The target is the ArnR1-like winged helix-turn-helix domain-containing protein from Clostridium homopropionicum.

Target sequence: MVTELFLNEIYNRISYLAYLYENRTSSINYDKNRISVFNFNLLIKKGYIEVYEDNENKLVTITEKGIEFILSHIEDFKKVS

Starting antibody Fv, numbered sequentially along each chain: VH: QVQLVQSGAEVKKPGSSVKVSCKASGGSIDDLLISWVRQAPGQGLEWMGWIFPFFDAINYAQKFQGRVIITADESSNTAYMELNSLKSEDTAVYYCAKGLLFMLSPEDPSFSFVLDIWGQGTMVTVSS VL: DIVLTQTPLSLPVSLGDQASISCRSSQSFLDSNRISYLHWYLQKPGQSPKLLIYKVSDRYSGVPDRFSGSGSGTDFTLKISRVEAEDLGVYFCSQTVELLYVTFGAGTKLELK

Predicted structure:
Amino acid sequence: MVTELFLNEIYNRISYLAYLYENRTSSINYDKNRISVFNFNLLIKKGYIEVYEDNENKLVTITEKGIEFILSHIEDFKKVS
Amino acid sequence: QVQLVQSGAEVKKPGSSVKVSCKASGGSIDDLLISWVRQAPGQGLEWMGWIFPFFDAINYAQKFQGRVIITADESSNTAYMELNSLKSEDTAVYYCAKGLLFMLSPEDPSFSFVLDIWGQGTMVTVSS
Amino acid sequence: DIVLTQTPLSLPVSLGDQASISCRSSQSFLDSNRISYLHWYLQKPGQSPKLLIYKVSDRYSGVPDRFSGSGSGTDFTLKISRVEAEDLGVYFCSQTVELLYVTFGAGTKLELK
């Protein structure tokens, strides 16, 4: 049974992926204030985002799978002719 | 474009179970919200639940809680709906359908969905 | 929790007529703690349902502009400006409460006189 708290985690996960999609041409550092650790790790596990670390940065990139999810299944991002 | 193809018609006895398959093409099952909806002969539509592998989430309609099991298998790109303890009242066409999600409000982003792509339906007949 | 009441249950028409189908929701869209839009599906004879109108008035891809949806609060309407033969079938209104559950109306059968 889906609870209100679980719904909010689902919504945050979609919104964060959409945020990364909209900013996909920019360098985005990981920000724990934008997404819970649970949601962030699930997106990594499912292959929707990747994390690149250098000595000073923890950069987050949306993957091809993440882009396809946003463009194919979120109505607000589908192209309309 | 995503397409959904369901398994063939089944005839079942009361007290048994049925497992209907829904094979996706043109997209990965891991990305899809798949709902199950049934329609008894001459009757309206009744939502049974959904599976959404993107979130490792499954949600069942209250009426079917405890009798329905919805699963998905990435390797075969197929979703399944199993209905247990069948009764004659469970005679219906069973549909799988893909969700199209949309944002409800920009101020408080929550989401809803509509069912934009439907399988062809699977007739399940429960008779003695 | 939400009950959708469609009227009429049967709507006989001649080709070329304007048709109007009503759907009343037991819960106001504007008064709900959870936002729920009204949607419309068409099921042609022997076919699966198809999405027609979503979010009250948005036409799904490939749906002709002779279909229009309107309404607010508890009262919603689907109009067909000029009925064609391929429009015959059963029209269902539907509401989805976030990701929680889906409710359908009982359907309105659009059929020839």

Nothing here is measured: all structures and all effects on binding are a model's predictions.

What happens when the starting design takes light Y54I and light L99N?

Prediction: It is far less likely to bind, by the model. Light Y54, a framework residue, originally hydrogen-bonds to and rests against target E75, while light L99 in CDR-L3 meets target L7 and Y11. Losing a hydroxyl and a hydrophobic side chain could weaken both sites, but the variant cannot be placed reliably on the target. The start remains the working design.

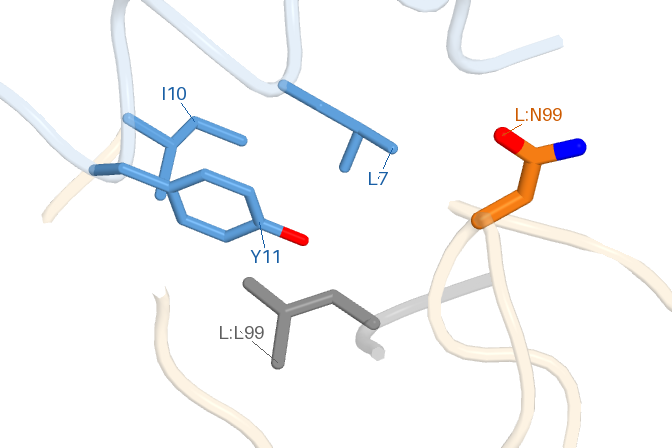
Light L99N, laid onto the earlier pose near target L7, I10 and Y11, with the old side chain gray, the new one orange and the target's residues blue. Each close-up shows one of several predicted models, with close polar atoms joined by dashes; the text follows the consensus of the predictions, so the two can differ.

How does the working design respond to heavy K98G and heavy L101Y, both in CDR-H3?

Prediction: Its predicted affinity is lower, and neither change is kept. Heavy Y101 preserves the backbone hydrogen bonds to target H73 and E75, and extends its packing from target I74 to F69 and H73. Heavy K98 only grazes target S72 and H73, and glycine makes no lasting contact. Glycine may loosen the loop, though the two effects cannot be separated.

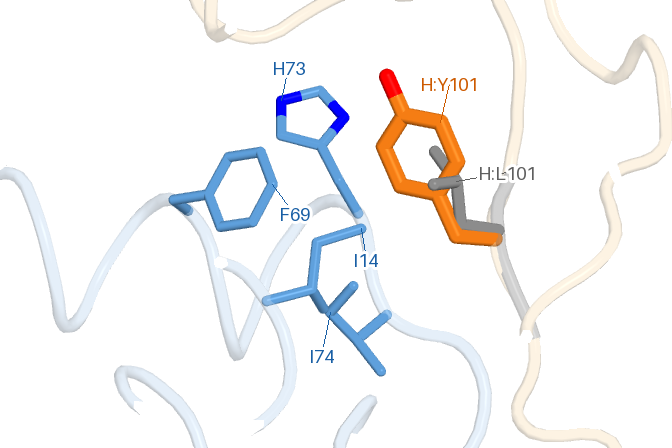
Heavy L101Y beside target I14, F69, H73 and I74.

What does heavy A57L do in CDR-H2?

Prediction: Predicted affinity is about unchanged. Alanine lies against target F6, whereas leucine reaches target I10 instead. One hydrophobic contact seems simply to replace another, so the working design retains alanine.

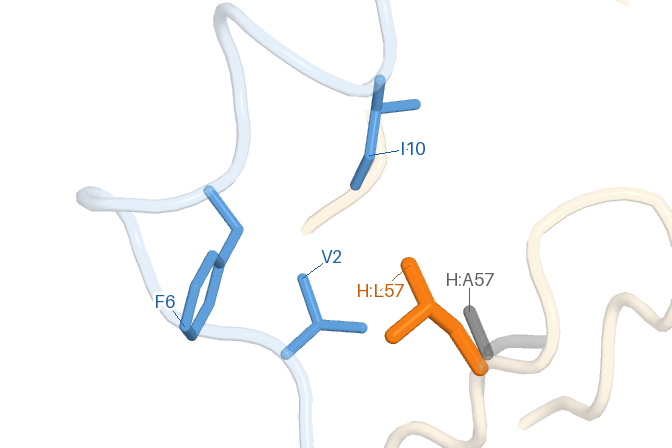
Heavy A57L among target V2, F6 and I10.

How do heavy P53E and heavy S110L fare together?

Prediction: The design is inferior by the score and is set aside. Heavy E53 in CDR-H2 keeps proline's backbone hydrogen bond to target K46 but forms no salt bridge with it. Heavy L110 in CDR-H3 leans on target Y11, as serine does. The contacts show no clear cause, though losing proline's rigidity might matter.

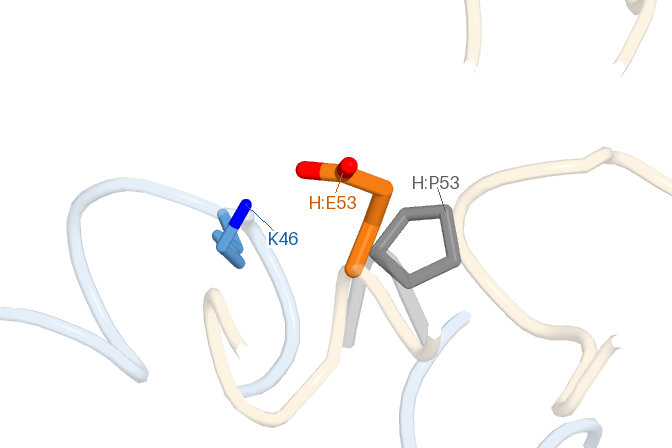
Heavy P53E next to target K46.

What follows from heavy L32F with heavy F54Y?

Prediction: Binding is less likely, by the model, so both are dropped. Heavy F32 in CDR-H1 turns a marginal contact with target H73 into firmer packing. In CDR-H2, however, heavy F54 nestles among target R13, I14, L17, L43, Y48 and F69, and tyrosine retains only target Y48. This largely hydrophobic pocket may accommodate a hydroxyl poorly.

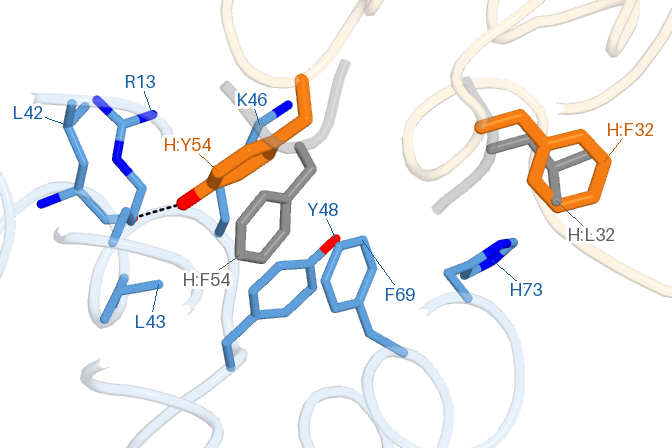
Heavy F54Y and heavy L32F with target R13, L43, Y48, F69 and H73.

What is the effect of heavy D116I and light E98G?

Prediction: The pair lowers predicted affinity and is discarded. Light E98 in CDR-L3 lies against target Y11 and hydrogen-bonds to it, while glycine scarcely reaches it. Heavy D116 in CDR-H3 only brushes target K78, and isoleucine has no steady partner. The lost hold on target Y11 is the more evident cost, although it is not isolated.

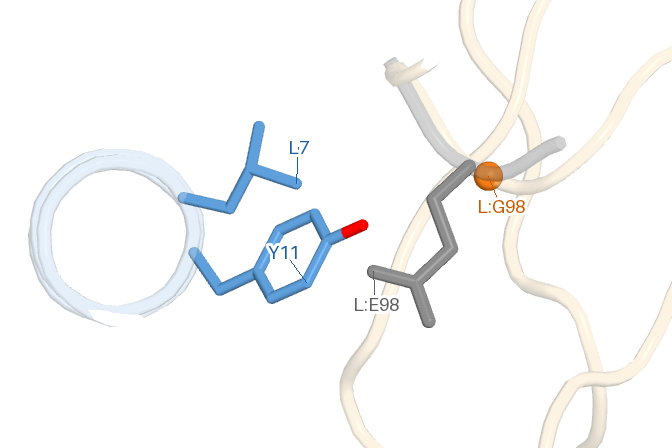
Light E98G near target L7 and Y11.

Where does heavy F54W leave the working design?

Prediction: The two are about level by the score, and phenylalanine stays. Tryptophan fills the same pocket, adding a hydrogen bond to target Y48 and a backbone one to target R13. Meanwhile, heavy P53 loses its backbone bond to target K46. The pocket appears to accept a larger ring, with gains and losses cancelling.

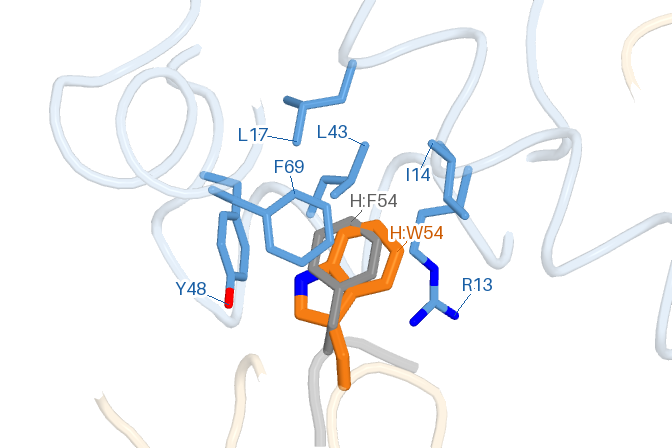
Heavy F54W among target R13, I14, L17, L43, Y48 and F69.

What comes of heavy D30W plus heavy P109Y?

Prediction: This design is less likely to bind, by the model, and is not adopted. In CDR-H1, heavy W30 rests on target K46, giving up aspartate's backbone hydrogen bond to target Y48. Target K46 also loses its bond to heavy P53 and its salt bridge with heavy D56. Heavy Y109 in CDR-H3 meets target S15 more firmly than proline does, but the added packing apparently cannot repay the polar losses.

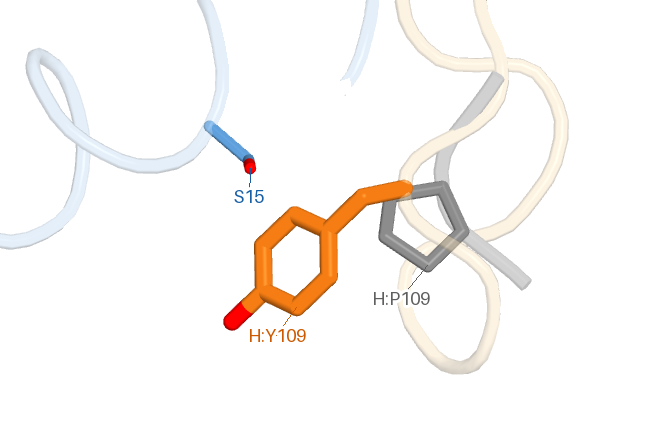
Heavy P109Y beside target S15.

How does the combination of heavy W50F and light E98I perform?

Prediction: Predicted affinity is far lower, and the working design stands. Heavy W50 in CDR-H2 normally covers target V2, and phenylalanine offers less surface. Isoleucine cannot reproduce light E98's side-chain hydrogen bond to target Y11. Either loss could matter, but no trustworthy pose emerges to show the new contacts.

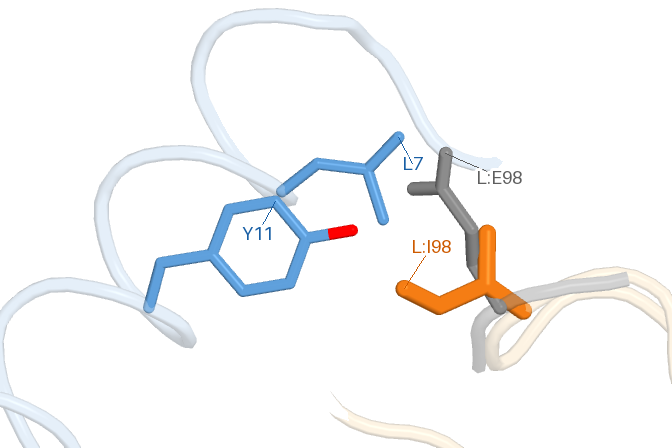
Light E98I with target L7 and Y11.

What results from heavy F111W and light R34Y?

Prediction: The design is about as likely to bind, by the model, and neither change carries forward. Heavy W111 in CDR-H3 keeps phenylalanine's packing on target Y11 and I14, reaches target I74 and hydrogen-bonds to target S15. Light position 34 in CDR-L1 has no steady target contact with either residue. The contacts do not explain why the additions bring no gain.

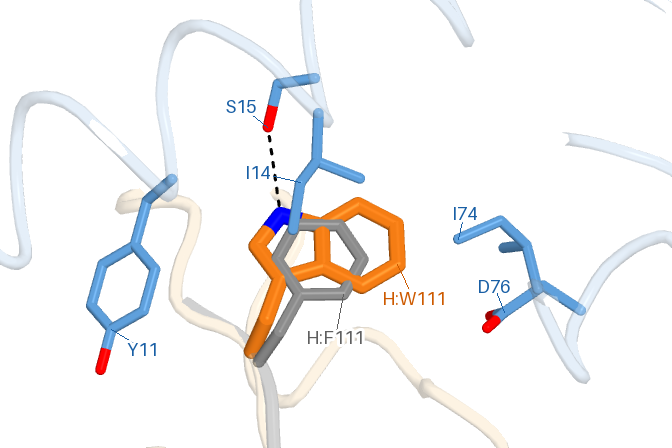
Heavy F111W among target Y11, I14, S15 and I74.

What happens with heavy D31W alongside heavy F54Y?

Prediction: The result is inferior by the score and is left behind. Heavy W31 in CDR-H1 trades aspartate's hydrogen bond to target Y48 for packing on target Y48, K65 and E68. Heavy Y54 holds target L17, Y48 and F69 but loses R13, I14 and L43. Tyrosine again engages less of the pocket, suggesting a poor fit, though both tests include another change.

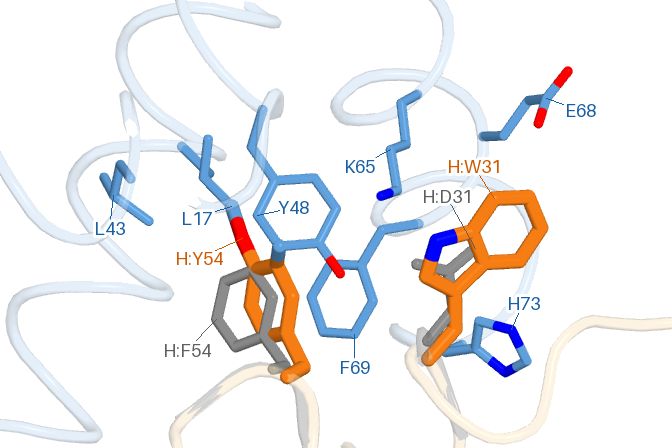
Heavy F54Y and heavy D31W with target L17, Y48, K65, E68 and F69.

How do heavy A57S and heavy F111Y compare with the working design?

Prediction: Predicted affinity is higher, and this becomes the working design. Heavy S57 touches target F6 as alanine does. Heavy Y111 still packs against target Y11 and I14, and its hydroxyl allows a hydrogen bond to target S15. That bond may help, but tryptophan makes one too without a gain, and serine may share the credit.

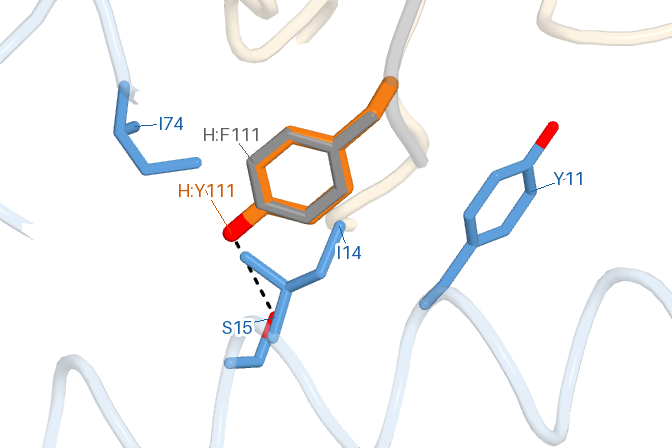
Heavy F111Y among target Y11, I14, S15 and I74.

What does heavy F55N do to this working design?

Prediction: It becomes more likely to bind, by the model, and the change is kept. In CDR-H2, heavy F55 contacts target I10, R13 and I14, with a backbone hydrogen bond to R13. Asparagine gives up target I14 but keeps the other two, now hydrogen-bonding to target R13 through its side chain. A small polar group seems to suit the arginine's neighborhood better than a hydrophobic ring.

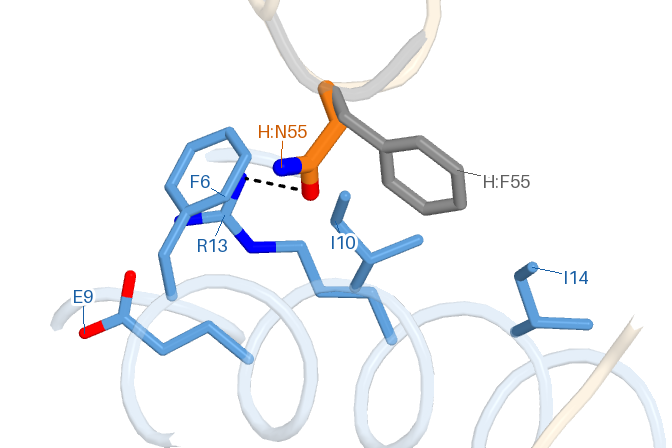
Heavy F55N near target I10, R13 and I14.

What is the outcome of heavy N55L with light L38G?

Prediction: The design is inferior by the score, so both are rejected. Heavy L55 lies against target I10 and I14, but only its backbone bonds to target R13, consistent with a polar preference here. Light position 38 in CDR-L1 has no lasting target contact before or after. Still, light L99 loses contact with target I10, so glycine could be acting indirectly.

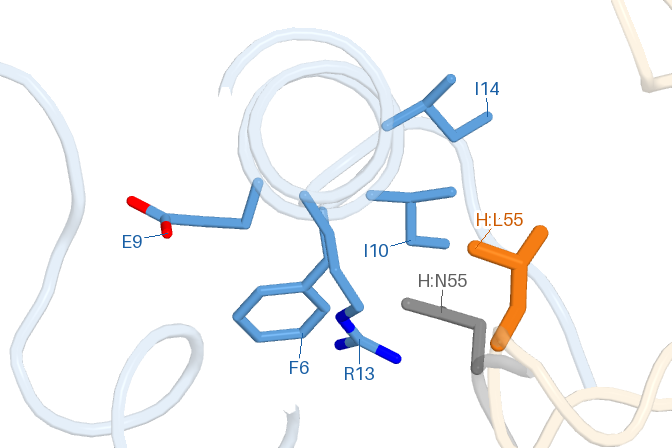
Heavy N55L near target I10, R13 and I14.

How does heavy Y111W fare on its own?

Prediction: Predicted affinity is lower, and tyrosine stays. Tryptophan keeps the contacts with target Y11, I14 and S15 and adds target I74, while heavy D116 gains a salt bridge with target K78. These contacts do not account for the drop. Both rings bond to target S15, so tyrosine's advantage may lie in its size or geometry.

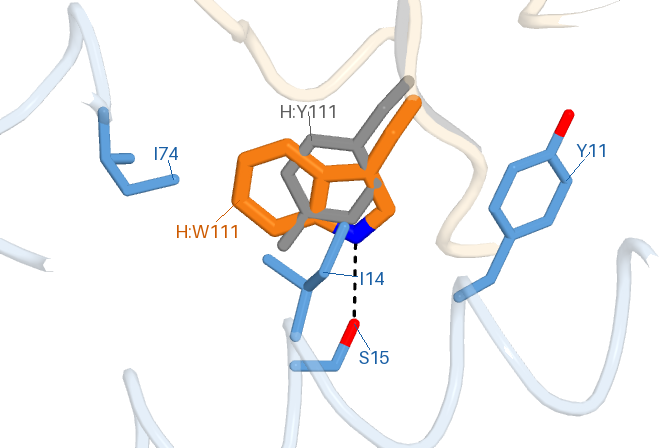
Heavy Y111W among target Y11, I14, S15 and I74.

What do heavy S57I and heavy S110F bring?

Prediction: Together they make binding less likely, by the model, and are not retained. Heavy I57 shifts from target F6 to I10, and heavy N55 loses its packing on target R13. Heavy F110 meets target Y11, as serine does. Branched isoleucine might disturb CDR-H2, but leucine is tolerated there earlier, so bulk at heavy 110 is also a suspect.

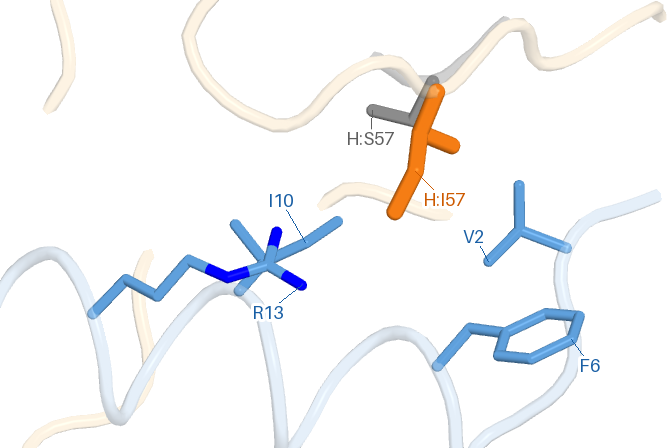
Heavy S57I near target F6, I10 and R13.

What happens when heavy S57G accompanies light L100R?

Prediction: The design is superior by the score and becomes the working design. Heavy G57 largely lets go of target F6, which heavy W50 now contacts, perhaps using the freed space. In CDR-L3, light R100 lies against target L7 as leucine does, plausibly through its aliphatic stem. Neither change can be credited alone.

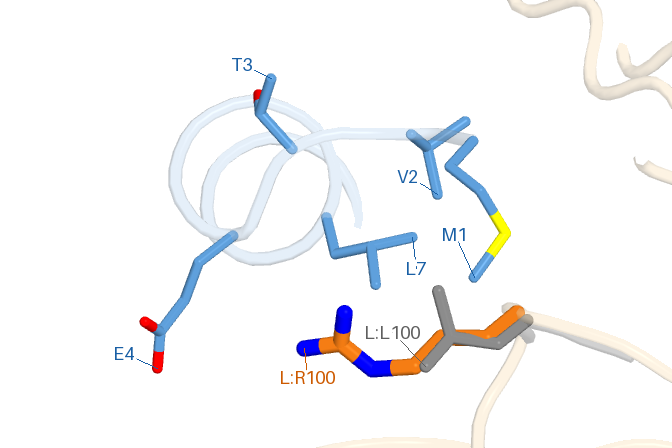
Light L100R near target M1, V2, E4 and L7.

This is the best design overall. It differs from the start by heavy F55N, A57G and F111Y and light L100R, and its predicted affinity is far higher, with a confidently modelled interface.

Final sequence: VH: QVQLVQSGAEVKKPGSSVKVSCKASGGSIDDLLISWVRQAPGQGLEWMGWIFPFNDGINYAQKFQGRVIITADESSNTAYMELNSLKSEDTAVYYCAKGLLFMLSPEDPSYSFVLDIWGQGTMVTVSS VL: DIVLTQTPLSLPVSLGDQASISCRSSQSFLDSNRISYLHWYLQKPGQSPKLLIYKVSDRYSGVPDRFSGSGSGTDFTLKISRVEAEDLGVYFCSQTVELRYVTFGAGTKLELK

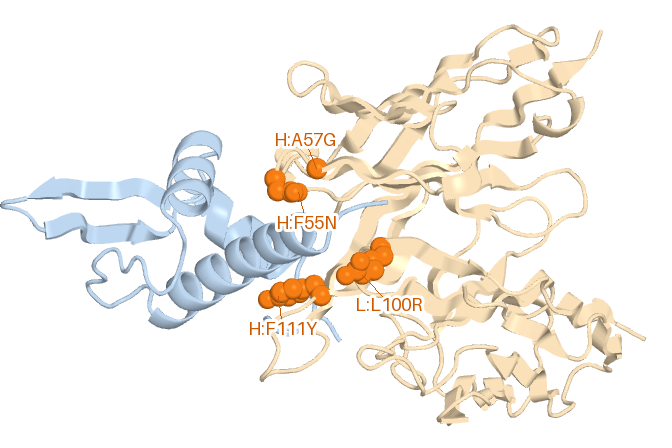
The whole final complex, with the target pale blue, the binder pale orange and side chains that differ from the start as orange spheres.

For this target, the predictions favor phenylalanine at heavy 54, or equally tryptophan, in the pocket around target I14, L43, Y48 and F69. They favor tyrosine at heavy 111 against target Y11, I14 and S15, and a small polar residue at heavy 55 beside target R13, although its hydrogen bond is absent from the final model. Small residues at heavy 57, with heavy W50 covering target F6, and arginine at light 100 are supported only by paired changes.

The favored designs also preserve the polar contacts: heavy D30 and D31 with target Y48, heavy P53 and D56 with target K46, the heavy L101 backbone with target H73 and E75, and light Y54 and K55 with target E75. Light E98 supplies a hydrogen bond to target Y11, with hydrophobic light L99 alongside.

The predictions disfavor tryptophan in place of heavy Y111 and, less certainly because they come in pairs, tyrosine at heavy 54, bulk at heavy 110 and hydrophobic replacements for the polar anchors. Larger side chains with extra contacts repeatedly fail to raise predicted affinity.